Student: The target is an NADPH-dependent FMN reductase-like domain-containing protein from Lachnospiraceae: MNIIVSFSGRCGGNCDAIAKYISSGDDCLLFMRELSTQPCANCSYECMSGPCKYRDDGTYAFFEKLSLADKIFFIIPMYCGNPSALYFIMNERCQDYFMQNQSQYENITKKLYIIAVYGNADEYPDFLNLFARQYDFKNAKEHILGLERHKYKQKMKDFLLDAEDVKVKLNIFTGKSKTQFPS

The starting nanobody, numbered sequentially along its chain, is: QVKLEESGGGLVQAGGSLRLSCAASERLDNIYAVAWFRQAPGAEREFVAVINWKRGSTYYADSVKGRFTISRDNAKVTVYLQMNNLKREDTAVYFCAVSRDLDYLLRPERYDYWGQGTQVTVSS

Folding the sequences together gives this model.
């Protein structure tokens, strides 16, 4: 069972479409905007000696789901060389959850794959390296796929999946082409 | 510089099967993908199938999906195309090609090295 997570704040855009495209019937499809996640906020530093003050939001359940997956795909819209706000909210809550669970964090990142969606990279060369540094990916090509709309002469409203090359990239990157094995 | 040699082409009746091989002259350590293309007389080269060399994930053209299977043998440095339920429109010269990256795998001009091709002819 794979877990596919769209980090788009907008329903029905490229990230959501890609997430649906790469999901199979047994996969868990999540939309970060629909999870009740709270950014790290003012508190008495409860996470230094126990669970976060805000542990009852959706963040901890989300991290527990990630631990159970075979592969994890994050589909992340990029703005000005950076991930969306929903990614940052999730990412900063990693500290309070994983500070006492470093081996669990490492197990998650070994099976984590990033699909980044953006207009172009001309002003931010190598900007996707942020994920390789964050997750200590030894082979970035195996874990990070960039989908640049301008390579396909697309605008904000156009769908990347209208380009068959994008389908090829996604299928080859994720292994979506599913075996057609008769039993 | 990688040299690719296709083999296994020939004449076959419609509904029949054929297996093509693409043998590489040296290890493919820096190759991301290996693909099959085909070209009928007077036509442009047409994408058939592609395989990720290391991981074995695949993608097929709609016209061959369910009938053709691409596979690889890393030890023999060889890629195969098993073609079943062949049709007259499958008649073409079949080429293998390798790419060092994931970009534009449907576009023949993006492939780094090409074989010479092997003829497949499907009769009624």
């Amino acid at each position: 069972m794979n877990i596919i997570v769209s980090f788009s704040g907008r329903c029905g855009g490229n990230c959501d479409a890609i997430a649906k495209y790469i999901s199979s019937g047994d996969d868990c499809l999540l939309f970060m905007r629909e999870l009740s996640t709270q950014p790290c906020a003012n508190c008495s530093y409860e996470c230094m000696s126990g669970p976060c003050k805000y542990r009852d939001d959706g963040t901890y359940a989300f991290f527990e789901k990630l631990s159970l997956a075979d592969k994890i795909f994050f589909i992340i819209p990029m703005y000005c060389g950076n991930p969306s706000a929903l990614y940052f909210i999730m990412n900063e809550r990693c500290q309070d959850y994983f500070m006492q669970n470093q081996s669990q964090y490492e197990n998650i990142t070994k099976k984590l794959y990033i699909i980044a969606v953006y207009g172009n990279a001309d002003e931010y060369p190598d900007f996707l390296n942020l994920f390789a540094r964050q997750y200590d990916f030894k082979n970035a090509k195996e874990h990070i796929l960039g989908l640049e709309r301008h390579k396909y002469k697309q605008k904000m409203k156009d769908f990347l999946l209208d380009a068959e090359d994008v389908k090829v990239k996604l299928n080859i990157f994720t292994g979506k082409s599913k075996t057609q094995f008769p039993s | 510089q990688v040299k690719l040699e296709e083999s296994g082409g020939g004449l076959v009746q419609a509904g029949g099967s054929l297996r093509l091989s693409c043998a590489a002259s040296e290890r493919l350590d820096n190759i991301y993908a290996v693909a099959w293309f085909r070209q009928a007389p007077g036509a442009e080269r047409e994408f058939v199938a592609v395989i990720n060399w290391k991981r074995g994930s695949t993608y097929y053209a709609d016209s061959v999906k369910g009938r053709f299977t691409i596979s690889r043998d890393n030890a023999k440095v060889t890629v195969y195309l098993q073609m079943n339920n062949l049709k007259r429109e499958d008649t073409a010269v079949y080429f293998c090609a390798v790419s060092r990256d994931l970009d534009y795998l449907l576009r023949p001009e993006r492939y780094d090295y090409w074989g010479q091709g092997t003829q497949v002819t499907v009769s009624s």

Tutor: All structures and binding outcomes here are model predictions, and experiments might show something different.

Student: The binder's Asn52, in CDR2, only grazes target Ile172. Does N52W weaken or strengthen the association?

Tutor: It is predicted to weaken it, so the starting design remains our reference. The mutant cannot be placed reliably on the target, perhaps because tryptophan is too bulky here.

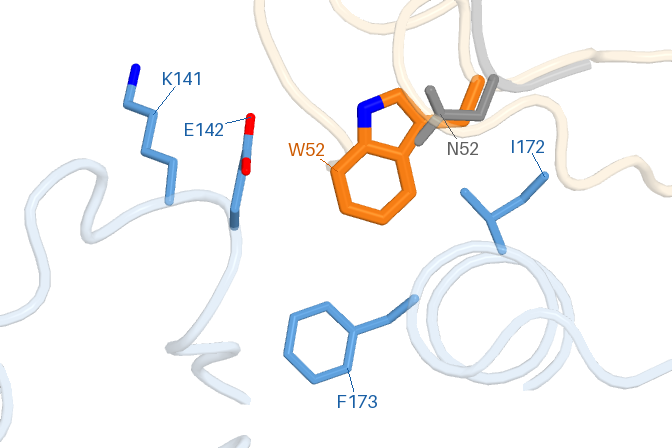
N52W is shown near target Glu142 and Ile172, with the old side chain gray, the new one orange and target residues blue. Only one of the repeated predictions is pictured each time, with dashes for its possible hydrogen bonds; the discussion ignores those that don't recur across predictions.

Student: Also in CDR2, Val50 rests against target Ile172, and Thr58 makes a backbone hydrogen bond to target Ser177. Would you expect V50F with T58H to help engagement?

Tutor: No, the pair is predicted to hinder it severely and is dropped. No dependable binding arrangement emerges. Phenylalanine may crowd the target helix, but either substitution could be responsible.

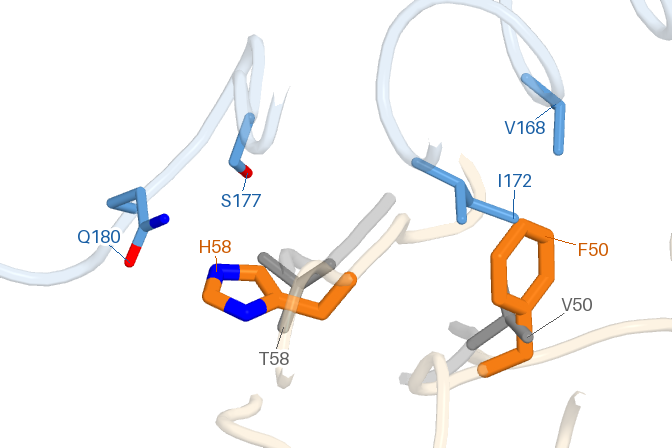
V50F and T58H are shown with target Val168, Ile172 and Ser177.

Student: Binder Lys54 brushes target Glu142, while Ser57 touches target Ile172 and Gly175 and hydrogen-bonds to the former's backbone. If I order K54H with S57Y, should I expect better or worse binding?

Tutor: Far better, by prediction, and this becomes the reference. His54 still only brushes Glu142. Tyr57 hydrogen-bonds to target Lys71 and lies along Ile172 through Gly175. Elsewhere, binder Asn52 gains a hydrogen bond and Arg107 a salt bridge, while two backbone bonds to target Asp165 disappear. Neither substitution can take the credit alone.

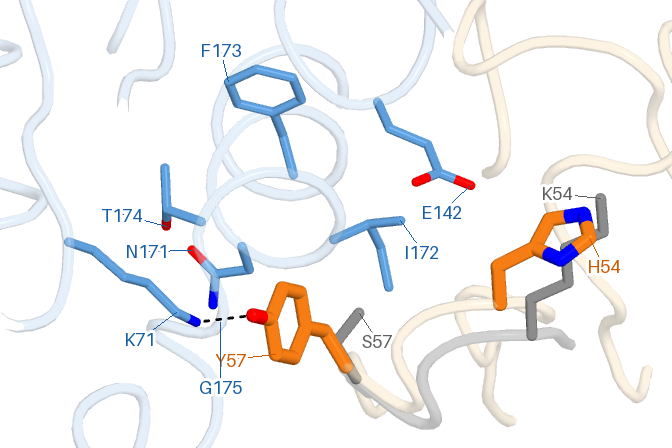
K54H and S57Y are shown with target Lys71, Glu142 and Ile172 through Gly175.

Student: In CDR3, Tyr104 contacts target Lys151, Tyr152 and Asp165, and hydrogen-bonds to the lysine's backbone. Which way does binding move with Y104E?

Tutor: Upward in the model, so Glu104 is carried forward. It forms a salt bridge with target Lys151 and a backbone hydrogen bond to Asp165. Pairing with the lysine's positive charge probably outweighs the lost ring contacts and the loss of binder Arg107's salt bridge.

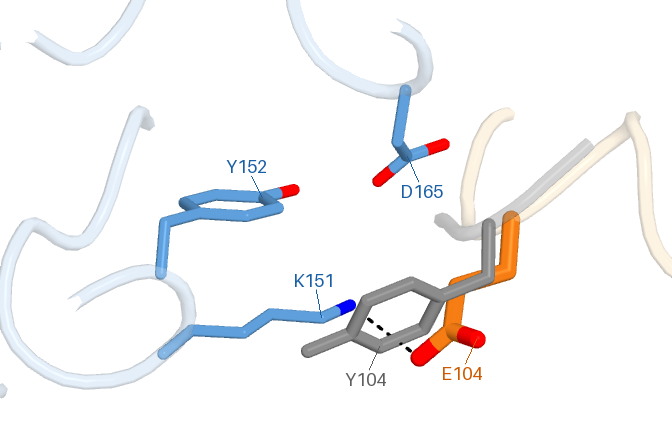
Y104E is shown with target Lys151, Tyr152 and Asp165.

Student: Binder Asp103 forms salt bridges with target Lys151 and Lys169, but sits near the target's negative Asp165. Does D103Q weaken or strengthen the association?

Tutor: It weakens the predicted association, so Asp103 stays. Glutamine makes only a hydrogen bond to Lys151, and binder Asn52 loses hold of target Ile172. Attraction to both lysines seems worth more than relief from the nearby like charge.

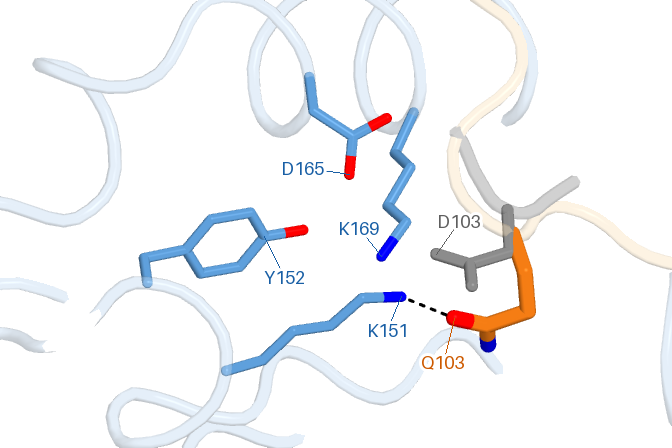
D103Q is shown with target Lys151, Asp165 and Lys169.

Student: Binder Leu102 nestles among target Leu145, Lys169, Ile172 and Phe173. Would you expect L102Q to help engagement?

Tutor: Yes, it is expected to help, and this mutant becomes the reference. Gln102 keeps the Leu145 contact and hydrogen-bonds to the target backbone at Lys141 and Ile144. Although the site looks hydrophobic, an amide apparently profits from backbone groups that leucine cannot satisfy.

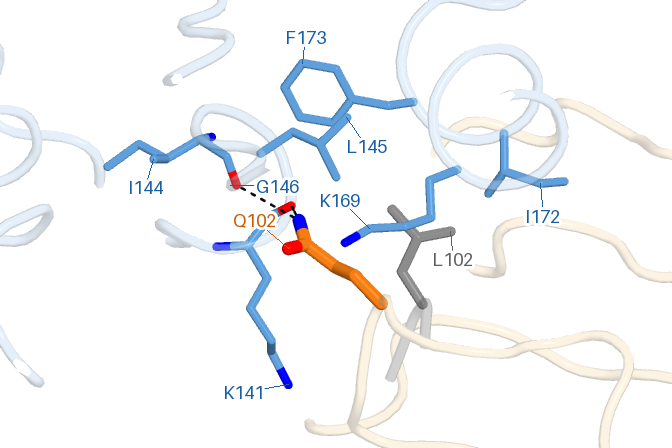
L102Q is shown with target Lys141, Ile144, Leu145 and Phe173.

Student: Tyr32, in CDR1, leans on target Lys141, Glu142 and Ile172. In which direction does Y32A shift binding?

Tutor: Sharply downward in the prediction, so tyrosine stays. Alanine makes no lasting contact, and binder Asn52 and Gln102 lose their hydrogen bonds to the target. The ring probably both covers target surface and steadies neighboring loops.

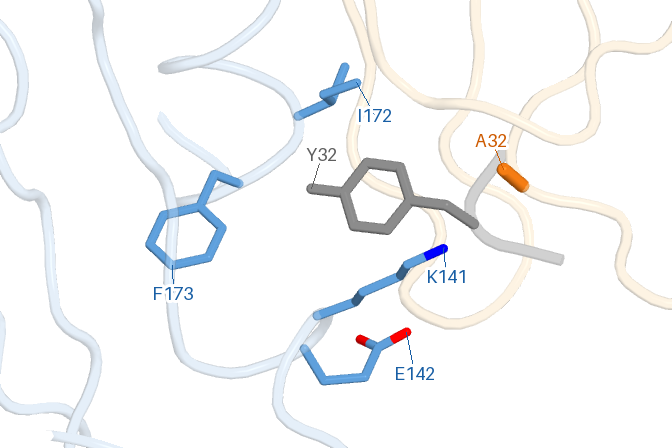
Y32A is shown with target Lys141, Glu142 and Ile172.

Student: Binder Arg55 contacts target Tyr113, Glu142 and Phe173, with a salt bridge to the glutamate and a hydrogen bond to the phenylalanine's backbone. Is R55G a better or worse one to order?

Tutor: Far worse for computed binding, and the reference stands. Glycine hardly reaches Glu142, and binder Glu104 also loses its salt bridge to target Lys151. Arginine's reach and charge likely both matter, and glycine may loosen the loop too.

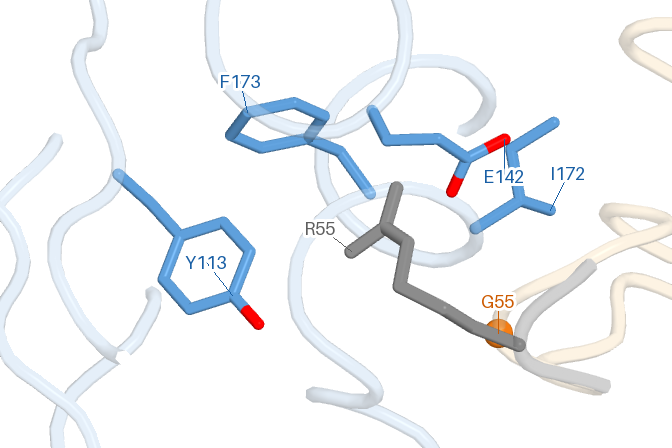
R55G is shown with target Tyr113, Glu142 and Phe173.

Student: Binder Thr58 now only skims target Asn171 and Ile172. Does T58W weaken or strengthen the association?

Tutor: Neither, according to the model, so Thr58 remains. Tryptophan reaches target Ser177, but this apparently peripheral contact adds little.

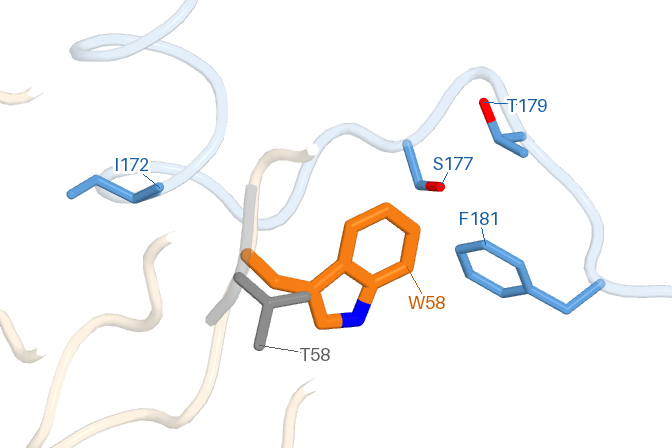
T58W is shown with target Ile172, Ser177 and Phe181.

Student: Binder Tyr57 hydrogen-bonds to target Lys71 and covers Ile172 through Gly175. Would you expect Y57M to help engagement?

Tutor: No, predicted engagement is about the same, and the reference is unchanged. Methionine keeps contact with target Ile172 and Gly175 without the Lys71 bond, suggesting that neither that bond nor the ring is essential.

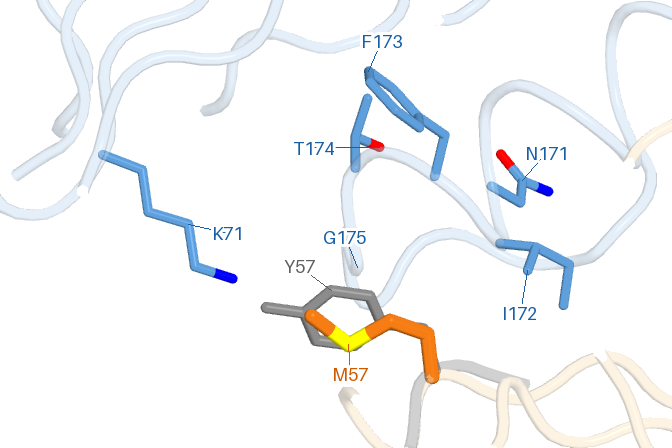
Y57M is shown with target Lys71, Ile172 and Gly175.

Student: Binder Glu104 pairs with target Lys151 and makes a backbone hydrogen bond to target Asp165. Before I order E104D, does it bind better or worse?

Tutor: It is predicted to bind about equally, so Glu104 stays. The shorter aspartate loses the backbone bond and sits near Asp165's like charge, yet keeps the salt bridge, which is plausibly this position's main contribution.

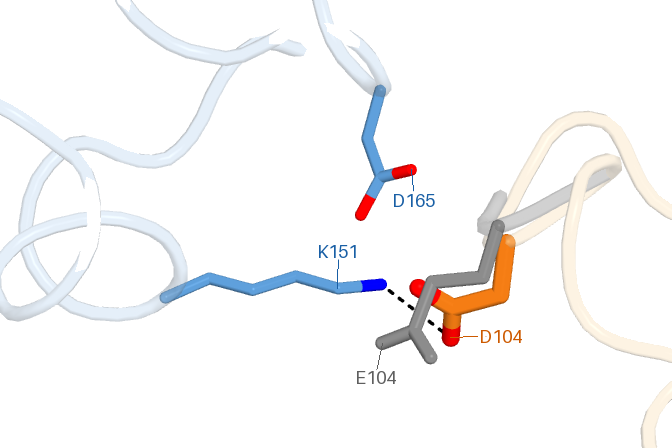
E104D is shown with target Lys151 and Asp165.

Student: Binder Gln102 bonds to the target backbone at Lys141 and Ile144, while Leu105 sits against target Val168 and Ile172. Which way does binding go with Q102I plus L105P?

Tutor: The prediction shows no real shift, and the reference holds. Ile102 loses those bonds and only grazes the target, while Pro105 fits against target Asp165, Val168 and Lys169. Binder Asn52 and Asp103 gain hydrogen bonds, and Arg55 loses one. Gains and losses may cancel.

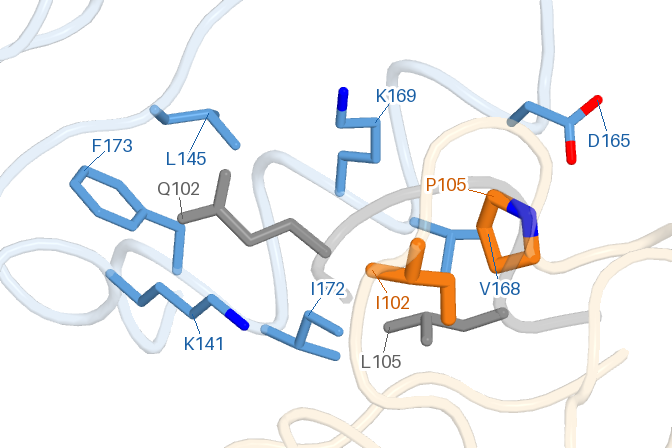
Q102I and L105P are shown with target Lys141, Asp165, Val168 and Lys169.

Student: Starting again from the binder's backbone-bonding Gln102 and its Leu105 against target Val168 and Ile172, does Q102I plus L105S weaken or strengthen the association?

Tutor: It greatly weakens the modelled association and is set aside. No trustworthy placement emerges, so there are no contacts to read. Only serine in place of proline separates this mutant from the previous one, which suggests that position 105 needs a nonpolar side chain, at least alongside Ile102.

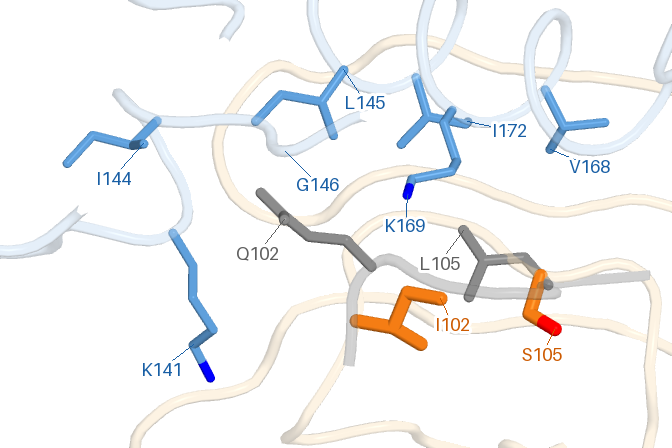
Q102I and L105S are laid onto the earlier design's pose, near target Lys141, Ile144, Val168 and Ile172.

Student: Binder Tyr59 hydrogen-bonds to target Glu164 and lies across Val168, Asn171 and Ile172. Would you expect Y59K to help engagement?

Tutor: No, it is predicted to hinder it badly, so Tyr59 stays. Lysine retains only the Val168 contact and forms no salt bridge with Glu164, while binder Leu105 and Leu106 also lose contacts. A flexible, charged chain seems a poor replacement for a broad ring on this helix.

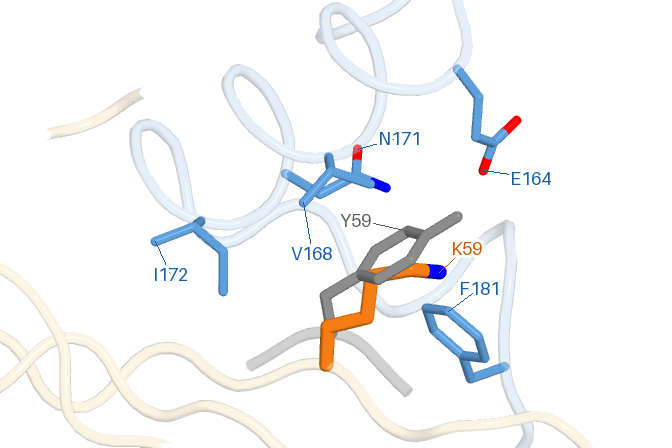
Y59K is shown with target Glu164, Val168, Asn171 and Ile172.

Student: Binder Arg55 spans target Tyr113, Glu142 and Phe173, and Leu106 touches target Glu164 and Val168. I'm considering ordering R55L with L106G. Does it bind better or worse?

Tutor: Worse; predicted binding drops, and neither is kept. Leu55 touches only Phe173, without the salt bridge, and Gly106 has no persistent contact. New hydrogen bonds elsewhere apparently fail to compensate, though the cost cannot be divided between the substitutions.

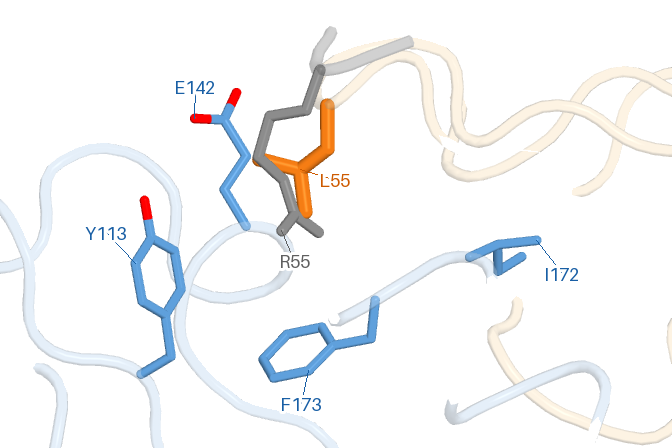
R55L is shown with target Tyr113, Glu142 and Phe173.

Student: Binder Tyr57 still reaches target Lys71 and Ile172 through Gly175. In which direction does Y57S, restoring the original serine, move binding?

Tutor: In neither direction, by prediction, so Tyr57 remains. Serine touches target Ile172 and hydrogen-bonds to its backbone. This hints that K54H mattered in the earlier paired gain, but His54's modest contact doesn't explain that, and CDR3 has changed since.

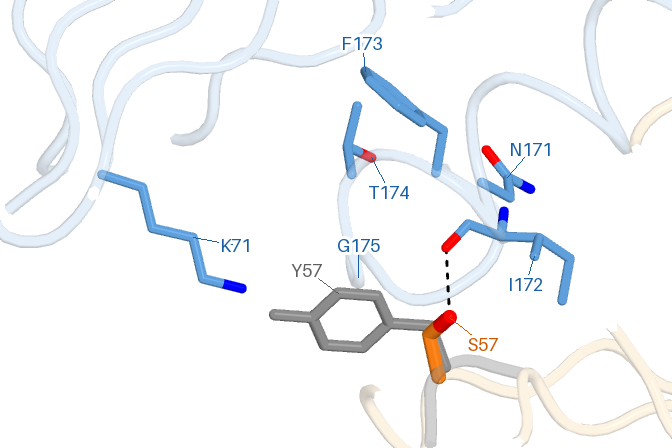
Y57S is shown with target Lys71, Ile172 and Gly175.

Student: Binder Tyr32 rests on target Lys141, Glu142 and Ile172, and binder Arg100 makes a backbone hydrogen bond to that lysine. Does Y32S with R100G weaken or strengthen the association?

Tutor: It is predicted to weaken it greatly, so both are dropped. Ser32 hydrogen-bonds to Lys141, which Gly100 scarcely touches, and binder Asn52 and Gln102 lose their hydrogen bonds. The resemblance to Y32A points to the missing ring, although R100G may contribute.

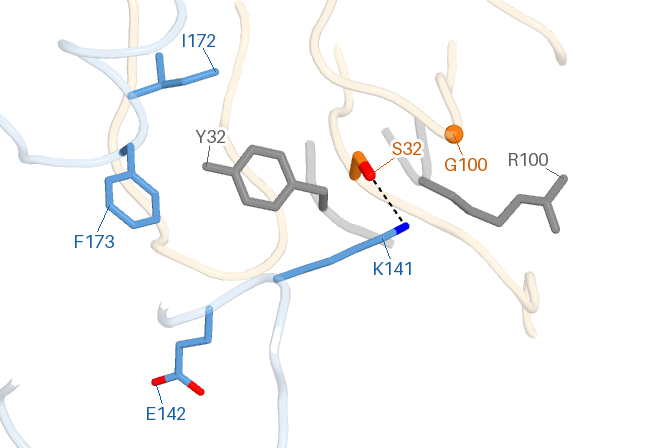
Y32S and R100G are shown with target Lys141, Glu142 and Ile172.

Student: Which design comes out best overall?

Tutor: The one carrying K54H, S57Y, L102Q and Y104E, which has a confidently modelled interface and far better predicted binding than the start: QVKLEESGGGLVQAGGSLRLSCAASERLDNIYAVAWFRQAPGAEREFVAVINWHRGYTYYADSVKGRFTISRDNAKVTVYLQMNNLKREDTAVYFCAVSRDQDELLRPERYDYWGQGTQVTVSS

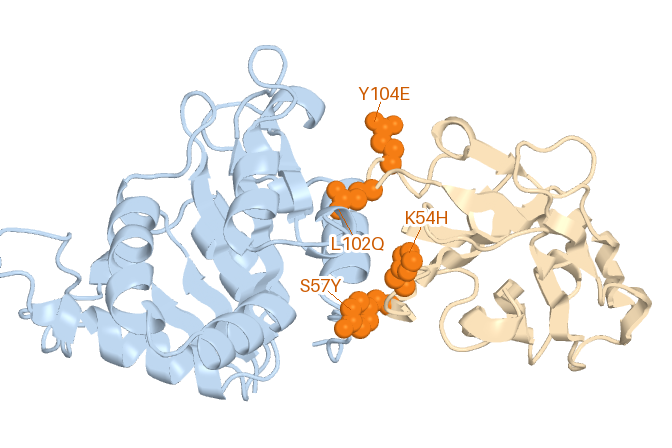
The final complex is shown with the target pale blue, the binder pale orange and side chains that differ from the start as orange spheres.

Student: So what does this target want from a binder?

Tutor: The predictions favor nonpolar cover for the target helix around Val168 and Ile172, supplied by the binder's Val50, Tyr59, Leu105 and Leu106. Around that patch they favor a ring at binder position 32, arginine at 55 facing target Glu142, and glutamine at 102 to bond with the target backbone. Acids suit binder positions 103 and 104, opposite target Lys151 and, for 103, Lys169. Binder His54 is worth keeping, though its role is unresolved, while 57 and 58 tolerate some variety.

They argue against tryptophan at 52, phenylalanine at 50 paired with histidine at 58, and serine at 105 alongside Ile102. They also disfavor removing the rings at 32 and 59, stripping away Arg55's side chain or neutralizing Asp103.